# Interface mutations in an antibody Fv designed against rice glutaredoxin-S11

The starting design is a 238-residue antibody Fv modelled against the glutaredoxin domain of monothiol glutaredoxin-S11 from Oryza sativa subsp. japonica. Its heavy and light chains meet around a target loop and extend over neighbouring helices and a strand.

Target sequence: NKRLEQLVNSHPVFLFMKGTPEQPRCGFSRKVVDVLKQEGVEFGSFDILTDNDVREGMKKFSNWPTFPQLYCKGELLGGCDIVIAMHESGELKDVFKEHNIPL

Starting design: VH: QVQLVESGGGVVRPGRSLRLSCAASGFTVRDHEMNWVRQAPGKGLEWVAYIVPDDSDAYYRDSVKGRFTISRDDSKNTLYLQMNSLRTEDTAVYYCARLKPELASPGNIGLPMDVWGLGTTVTVSS VL: DIVMTQSPLSLSVTPGEPASISCRSSQSLVHRGVDYGLDWYLQKPGHSPQLLIYLTSQRASGVPDRFSGSGSGTEYTLKISRVEAEDVGVYYCMQLLDLRFTFGQGTKLEIK

In silico complex, binder last:
């Protein structure tokens, strides 16, 4: 799907979430936003509550049924629990460095 | 330790209802993709339903849509399967299972069912 | 639905000998350049299923290295390099492409 690929690639780090970074609409989305802020990375986002076609399309696109979904350079890194684990281990910072993401 | 224990199975006549419970310990049910998988006597495994974390979205195999409802009760840390209009082909051992995504490399996420319950038996017969 | 076909359906092995179980999908399990592959589960007699392998080749925690998985596209294989008595049970492959999980019909492994 061209539209979904355009969204995923519209920013090197891209977050599909419930709500916005300024007003997350679920606890899991807020946690991922907080991690990204702690890592100091700039990211784009899309509020899947505003567009059900994107919401349902991204589940199939990623083969992953839940939100949030964090992408780096078009590749899914995971949802809340994976992102938190990577942050706590330091692996998230390594992934960003490996993809030349400005911190 | 992480554990899942099912209960609520029994012998019922076709057209009746049962509610299965799956009590979890060692983790919070609401935080995970949770599944029901069944196994008819002498047969293989068959996926039934799953529910997404922190949400009410649920997905069902076609043969149970409209009859079964997967849900959870956060206060009891328990997953449920409400089974209505039961048919003889629903006879099976029912397992609950946790799906815990694992990142192998960027863009490459596995979706294993890493914890399974003990199973509870449902027999639908006239 | 994606049909998963296992072979053989039954396997009898002398302890210490290798075993191989194949699983073929009715369509490619590659999605957007990623091979989502499949999981392997073992159900020992009288027990619930347990995870052995996920994402084609990744061993679950505590699974001995004599278990290995491989494959791509539509053809996948579970190998046991040296079968032990504790390996008895029914092995299932499972695919999860399109978020509609389907299992193979199972392969029963017995000791001669």
């Amino acid at each position: 799907n061209k539209r979904l690929e355009q969204l995923v690639n519209s920013h090197p780090v891209f977050l599909f979430m419930k709500g916005t970074p300024e007003q997350p609409r679920c606890g899991f989305s807020r946690k991922v936003v907080d991690v990204l802020k702690q890592e100091g990375v700039e990211f784009g986002s899309f509020d899947i509550l505003t567009d059900n076609d994107v919401r349902e399309g991204m589940k199939k696109f990623s083969n992953w049924p839940t939100f949030p979904q964090l992408y780096c350079k078009g590749e899914l890194l995971g949802g809340c629990d994976i992102v938190i684990a990577m942050h706590e281990s330091g692996e998230l910072k390594d992934v960003f460095k490996e993809h030349n993401i400005p911190l | 330790q992480v554990q899942l224990v099912e209960s609520g199975g029994g012998v019922v006549r076709p057209g009746r209802s049962l509610r299965l419970s799956c009590a979890a310990s060692g983790f919070t049910v609401r935080d995970h993709e949770m599944n029901w998988v069944r196994q008819a006597p002498g047969k293989g495994l068959e996926w039934v339903a799953y529910i997404v974390p922190d949400d009410s979205d649920a997905y069902y195999r076609d043969s149970v849509k409209g009859r079964f409802t997967i849900s959870r009760d956060d206060s009891k840390n328990t997953l449920y399967l409400q089974m209505n209009s039961l048919r003889t082909e629903d006879t099976a051992v029912y397992y609950c299972a946790r799906l815990k995504p694992e990142l192998a490399s960027p863009g490459n996420i596995g979706l294993p069912m890493d914890v399974w319950g003990l199973g509870t038996t449902v027999t639908v017969s006239s | 639905d994606i049909v998963m076909t296992q072979s053989p359906l039954s396997l009898s092995v002398t302890p210490g000998e290798p075993a191989s179980i194949s699983c073929r999908s009715s369509q490619s399990l590659v999605h957007r350049g990623v091979d989502y592959g499949l999981d392997w589960y073992l159900q020992k007699p009288g027990h619930s299923p347990q995870l052995l392998i996920y994402l084609t080749s990744q061993r679950a925690s505590g699974v001995p290295d004599r278990f290995s998985g491989s494959g791509s596209g539509t053809e996948y294989t579970l190998k046991i390099s040296r079968v032990e008595a504790e390996d008895v049970g029914v092995y299932y492959c499972m695919q999860l492409l399109d978020l509609r999980f389907t299992f193979g019909q199972g392969t029963k492994l017995e000791i001669k």

All structures and mutation effects come from computation, not from experiment. Numbering runs sequentially along each chain and follows no antibody scheme. Binder residues are marked heavy or light, and unmarked residues belong to the target.

The target loop from N63 to T66 forms the centre of the site. Heavy P101, heavy I109 and heavy L111 surround W64, while heavy Y50, heavy V52 and light L99 cover P65. Heavy E33 hydrogen-bonds to T66. On one flank, heavy D55 and heavy D57 pair with a basic patch of K18, R55 and K59. Elsewhere, heavy L103 rests against L77, I82 and M86, and light R32 forms a salt bridge with E5.

## Heavy E33F + light G33N

Versus the starting design, heavy E33F + light G33N is predicted to bind far better. In CDR-H1, the glutamate reaches only T66, whereas phenylalanine gives up the hydrogen bond and lies across W64, P65 and T66. Heavy Y59 also gains contact with P65.

Light position 33 makes no persistent contact before or after. An aromatic ring on a largely nonpolar surface is therefore the likelier cause, although the mutations are not tested separately. This candidate becomes the baseline, the best design so far, on which new mutations are made.

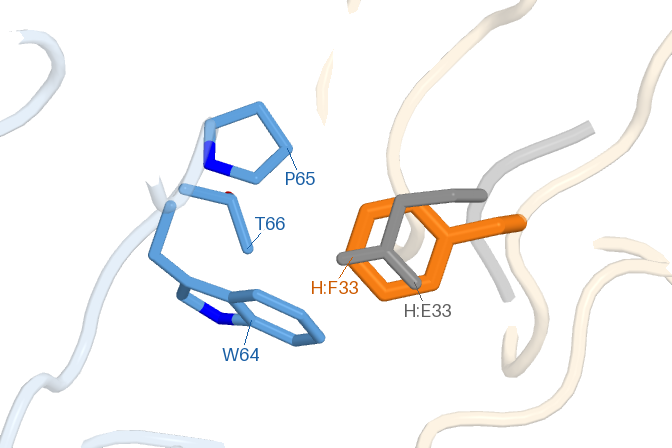
Heavy E33F is shown with the old side chain in gray, the new one in orange and target W64, P65 and T66 in blue. The close-ups each come from a single predicted structure, whose polar contacts are dashed; only those that persist from model to model count as bonds in the text.

## Heavy Y50V + heavy D55E

Grafting heavy Y50V + heavy D55E onto the baseline greatly loosens its predicted grip. In the baseline's CDR-H2, heavy Y50 leans on P65 and heavy D55 pairs with K18 and R55. The candidate cannot be placed reliably on the target, so its contacts are unknown. Losing a large ring is chemically more drastic than lengthening an acid, but neither mutation is isolated. The baseline stands.

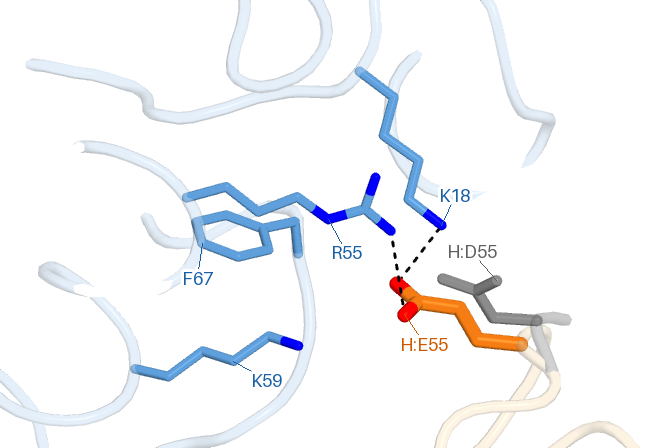
Heavy D55E appears with target K18, R55, K59 and F67.

## Heavy G107W + light R32Y + light L97S

The candidate carrying heavy G107W + light R32Y + light L97S falls far below the baseline in predicted binding. The tryptophan in CDR-H3 lies against E75 but lacks the glycine's backbone hydrogen bond to L76. Light Y32 loses the E5 salt bridge and only grazes F61. Light S97 adds a backbone hydrogen bond to N63, which apparently cannot offset these polar losses. None is kept.

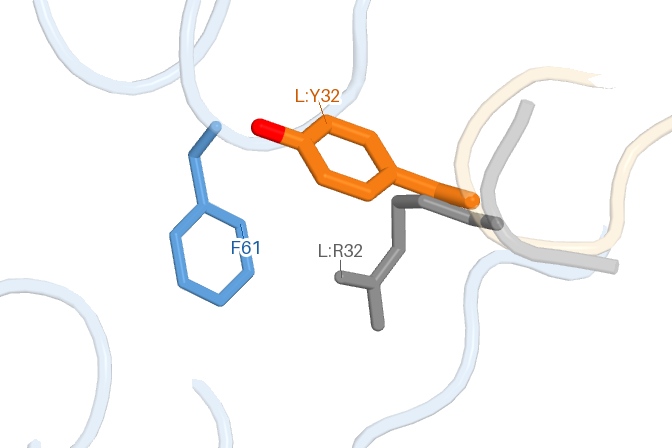
Light R32Y is shown near target F61, with the old binder laid onto the new pose.

## Heavy D31L + heavy F33I

Versus the baseline, heavy D31L + heavy F33I is expected to bind worse. Leucine settles against F28, which the aspartate scarcely reaches. Isoleucine keeps P65 and T66 but loses W64, and heavy Y50 leaves P65. Thinner coverage of the central loop may outweigh the gain at F28, and the pair is dropped.

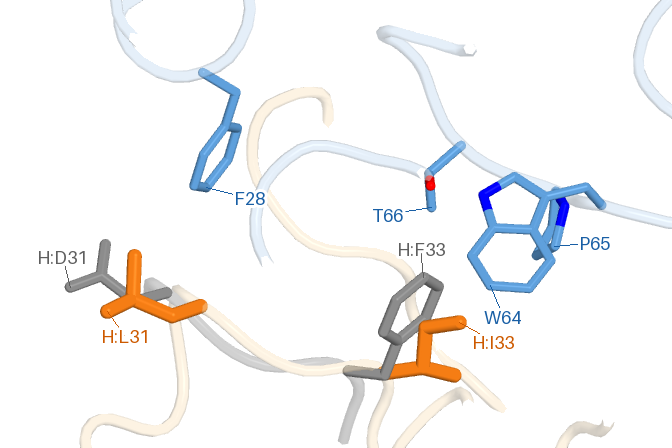
Heavy F33I and heavy D31L appear with target F28, W64, P65 and T66.

## Heavy D31M + light Y36S + light L99W

Adding heavy D31M + light Y36S + light L99W to the baseline loosens its modelled grip. Methionine reaches F28, but serine loses the tyrosine's hydrogen bond to the S62 backbone and most of its contact with N63. Tryptophan stays on the central loop without the leucine's K59 contact, while heavy F33, heavy Y50 and heavy V52 all leave P65. This suggests a disturbed fit around the loop, and the baseline is retained.

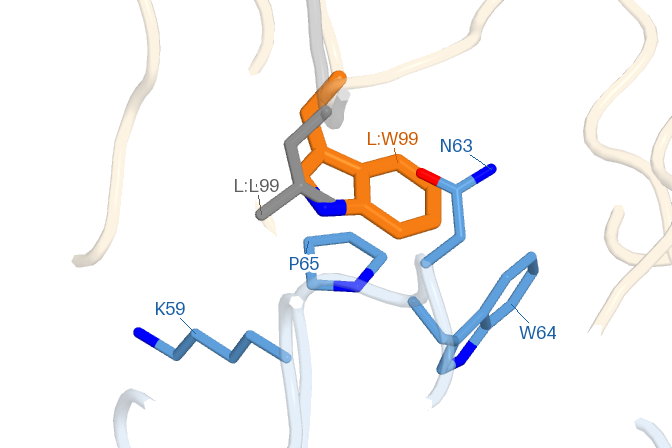
Light L99W appears with target K59, N63, W64 and P65.

## Heavy D55E + heavy E102I + light L96F

With heavy D55E + heavy E102I + light L96F, the binder outperforms the baseline in predicted binding. The longer acid keeps the salt bridges to K18 and R55 and adds a hydrogen bond to T66. In CDR-L3, where leucine only brushes N63, light F96 bonds to it through the backbone and rests on P65. Heavy position 102 stays at the fringe of I82.

Fuller engagement of the central loop plausibly explains the gain, though no single mutation can be credited. All three enter the baseline.

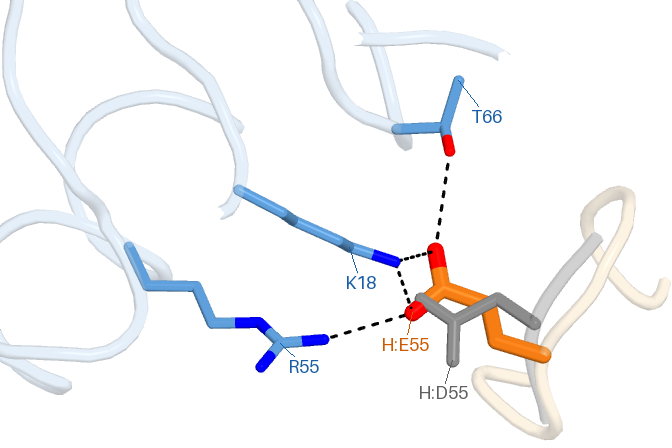
Heavy D55E appears with target K18, R55 and T66.

## Light V34W

Versus the baseline, light V34W is predicted to bind about equally well. The valine in CDR-L1 has no lasting contact, whereas tryptophan meets F61, S62 and Y71 and hydrogen-bonds to E75. However, the salt bridges from light R32 to E5 and from heavy D57 to R55 disappear. Gains and losses seem to cancel, and the mutation is not adopted.

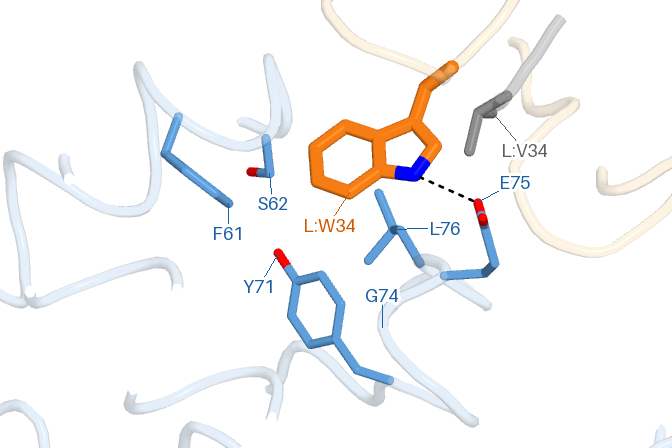
Light V34W appears with target F61, S62, Y71, G74, E75 and L76.

## Heavy Y59L + heavy L111Y + light H31S

Grafting heavy Y59L + heavy L111Y + light H31S onto the baseline leaves its computed grip essentially unchanged. Heavy L59 loses the hydrogen bonds to K59 and the P65 backbone, and light S31 lets go of F61 and N63. Heavy Y111 may compensate, since it keeps W64, adds P65 and bonds to the N63 backbone. The baseline stands.

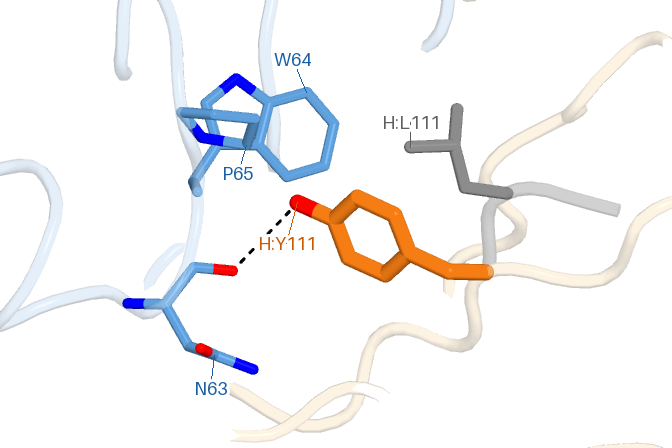
Heavy L111Y appears with target N63, W64 and P65.

## Heavy E55D + heavy L103P + light Q58N

The candidate carrying heavy E55D + heavy L103P + light Q58N underperforms the baseline in predicted binding. Aspartate preserves the salt bridges but not the T66 hydrogen bond. Proline keeps I82, loses M86 and may also constrain the CDR-H3 backbone. Light position 58 stays off the interface, so the heavy mutations are the likelier causes. None is carried forward.

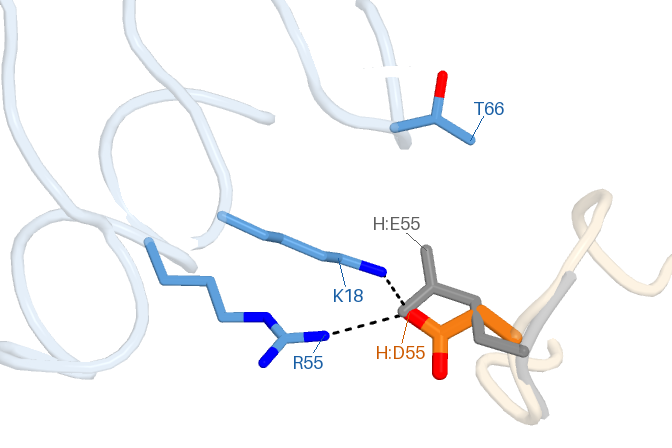
Heavy E55D appears with target K18, R55 and T66.

## Heavy G107R

Versus the baseline, heavy G107R is predicted to bind better. At this stage the glycine has no stable target contact. Arginine forms a salt bridge with E75 on the target strand, and the adjacent heavy P106 gains M86. The improvement belongs to this one mutation and probably reflects a long, positive side chain reaching an available acid. It joins the baseline.

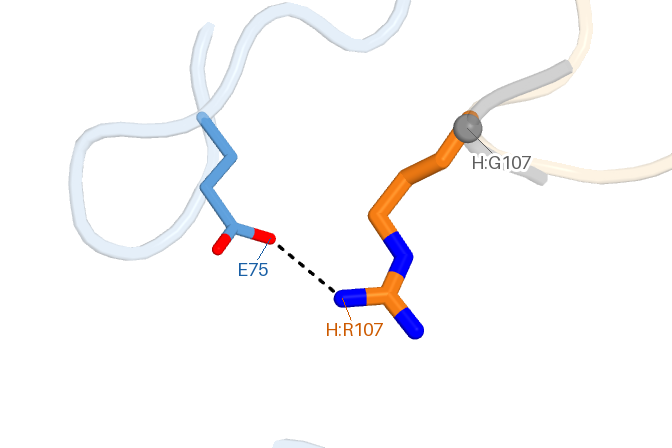
Heavy G107R appears with target E75.

## Heavy F33Y + light L99G

Introducing heavy F33Y + light L99G sharply weakens the baseline's predicted hold on the target. Tyrosine retains P65 and T66 and adds a hydrogen bond to T66. Glycine keeps the backbone bond to N63 but forfeits the leucine's packing against K59, N63, W64 and P65. The resulting gap is the more obvious explanation, although a cost from the tyrosine cannot be excluded. Both are discarded.

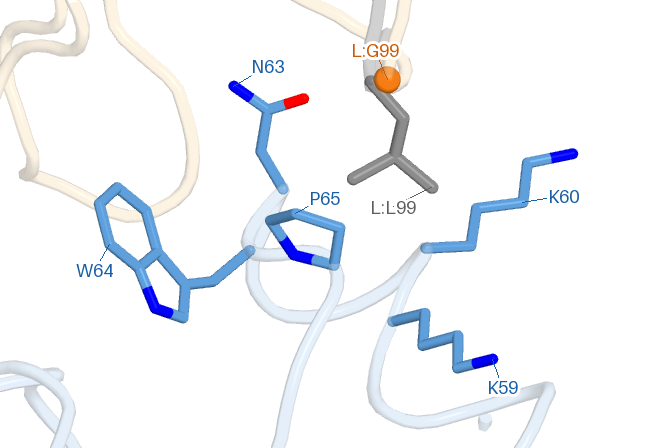
Light L99G appears with target K59, K60, N63, W64 and P65.

## Heavy D54Y + heavy Y59F + light L99F

With heavy D54Y + heavy Y59F + light L99F, the binder trails the baseline by a wide margin in modelled binding. Heavy position 54 stays against F28. Heavy F59 still touches P65 but, lacking a hydroxyl, loses the bonds to K59 and the P65 backbone. Light F99 extends to K60 yet loses its backbone bond to N63.

An earlier candidate loses the heavy Y59 bonds without net cost, so a poor fit of light F99 may contribute here. The baseline is unchanged.

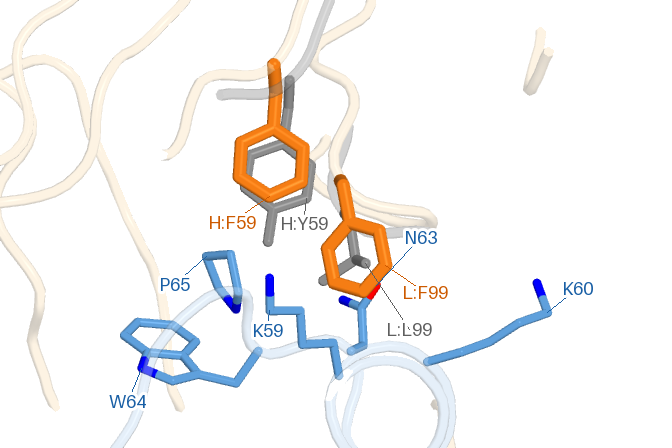
Light L99F and heavy Y59F appear with target K59, K60, N63, W64 and P65.

## Heavy D54V + heavy L103Y

Versus the baseline, heavy D54V + heavy L103Y is expected to bind about as well. Valine takes over the aspartate's contact with F28. Tyrosine keeps I82 and M86, spreads onto A85 and E91, and hydrogen-bonds to S89 and E91. The loss of the links from heavy D57 to R55 and from heavy Y59 to K59 may balance this. Neither mutation is kept.

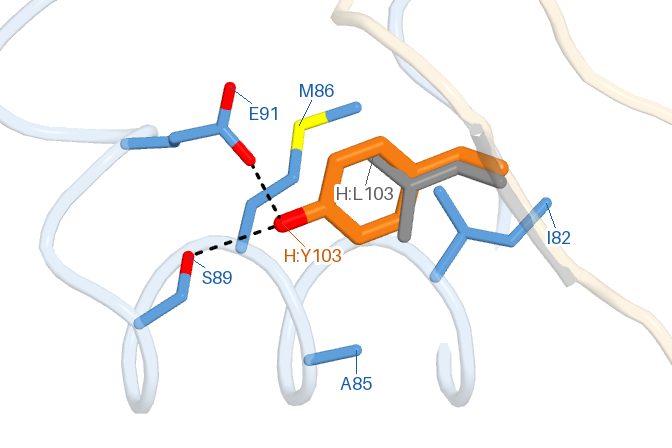
Heavy L103Y appears with target I82, A85, M86, S89 and E91.

## Light Y36F + light D98G

Grafting light Y36F + light D98G onto the baseline leaves its predicted grip much the same. Phenylalanine loses the bond to the S62 backbone but remains against N63 and W64. Glycine preserves the aspartate's bond to N63, which is made through the backbone. The hydroxyl and the acidic side chain thus appear dispensable, but the baseline stays as it is.

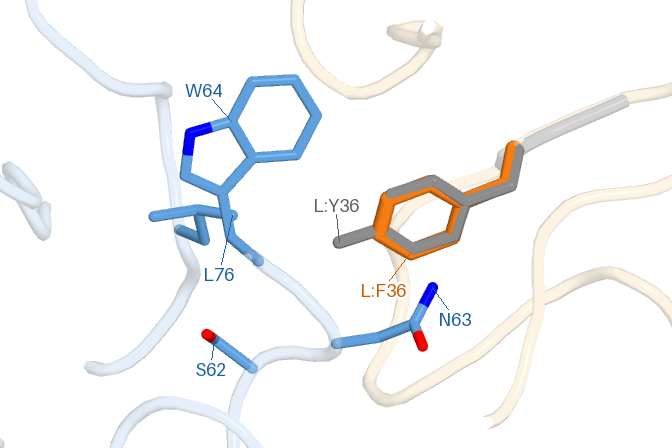
Light Y36F appears with target S62, N63, W64 and L76.

## Heavy D31W

The candidate carrying heavy D31W roughly matches the baseline in computed binding. Tryptophan lies against F28, which the aspartate only skims, but heavy D54 leaves F28 and heavy V52 leaves P65. Contact seems to be redistributed more than increased, and the mutation is set aside.

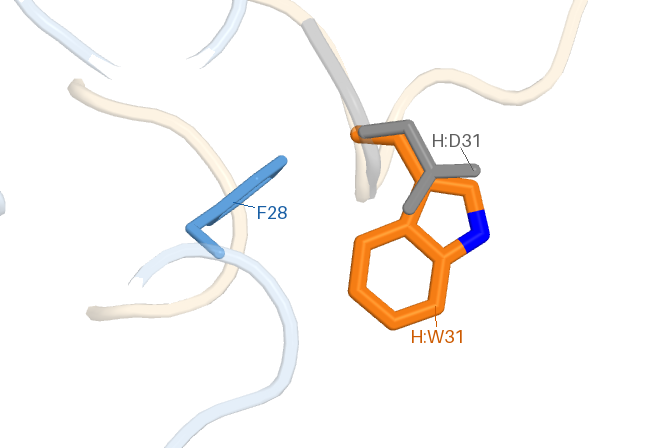
Heavy D31W appears with target F28.

## Heavy L103A + light L97S

Versus the baseline, heavy L103A + light L97S is predicted to bind about equally well. Alanine loses M86 and hardly reaches I82, while serine turns a marginal contact with N63 into a backbone hydrogen bond. Either the effects offset each other or heavy L103 matters less than its contacts suggest. The pair is not adopted.

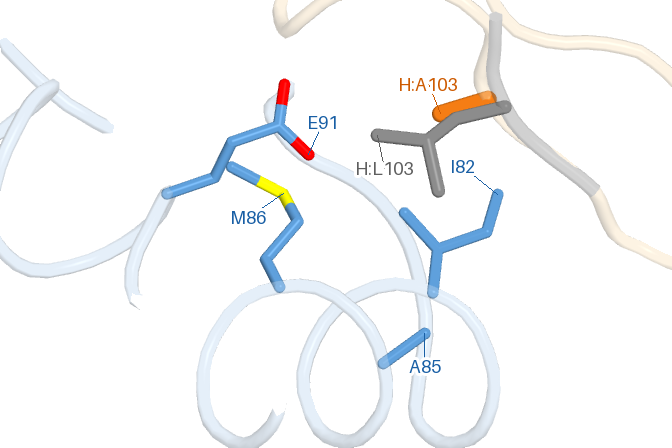
Heavy L103A appears with target I82, A85, M86 and E91.

## Light L97R

Adding light L97R to the baseline greatly loosens its predicted grip. Leucine and arginine both merely graze N63, so the local contacts do not explain the drop. Heavy P101 loses D81 and I82, and heavy P106 loses M86, which may indicate an indirect shift of CDR-H3. The leucine is retained.

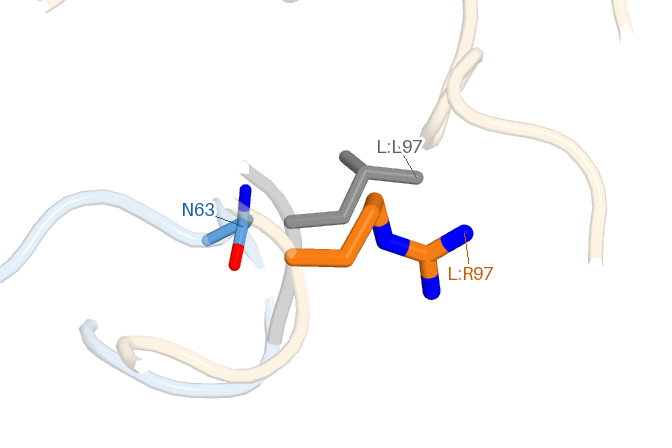
Light L97R appears with target N63.

## The final design and what the target favors

The best design carries heavy E33F + heavy D55E + heavy E102I + heavy G107R + light G33N + light L96F. It is predicted to bind far better than the start, and its interface is modelled with confidence. In this complex, light N33 also hydrogen-bonds to E75, while heavy E55 retains only its K18 salt bridge.

Final design: VH: QVQLVESGGGVVRPGRSLRLSCAASGFTVRDHFMNWVRQAPGKGLEWVAYIVPDESDAYYRDSVKGRFTISRDDSKNTLYLQMNSLRTEDTAVYYCARLKPILASPRNIGLPMDVWGLGTTVTVSS VL: DIVMTQSPLSLSVTPGEPASISCRSSQSLVHRNVDYGLDWYLQKPGHSPQLLIYLTSQRASGVPDRFSGSGSGTEYTLKISRVEAEDVGVYYCMQFLDLRFTFGQGTKLEIK

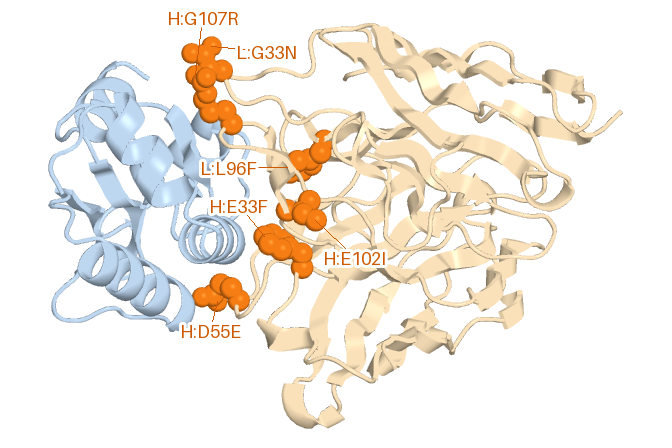
The whole final complex is shown with the target in pale blue, the binder in pale orange and the side chains that differ from the start as orange spheres.

The predictions favor a close, mostly nonpolar enclosure of the target loop from N63 to T66. Aromatic rings at heavy 33, heavy 50, light 36 and light 96 supply it, together with leucine at light 99 and nonpolar contacts from heavy 101, heavy 109 and heavy 111. The CDR-L3 backbone provides hydrogen bonds to N63. Around this core, the predictions favor complementary charge: acids at heavy 55 and heavy 57 for the basic patch, arginine at light 32 for E5, and arginine at heavy 107 for E75, the only gain traced to a single mutation.

The predictions argue against arginine at light 97. Less directly, because these mutations occur in combinations, they also disfavor replacing heavy F33, light R32 or light L99, shrinking the rings at heavy 50 or light 36, and placing proline at heavy 103. Larger aromatics at heavy 31, heavy 103 and light 34 bring no predicted gain, which suggests that added contact at the rim is worth little when existing contacts are lost in exchange.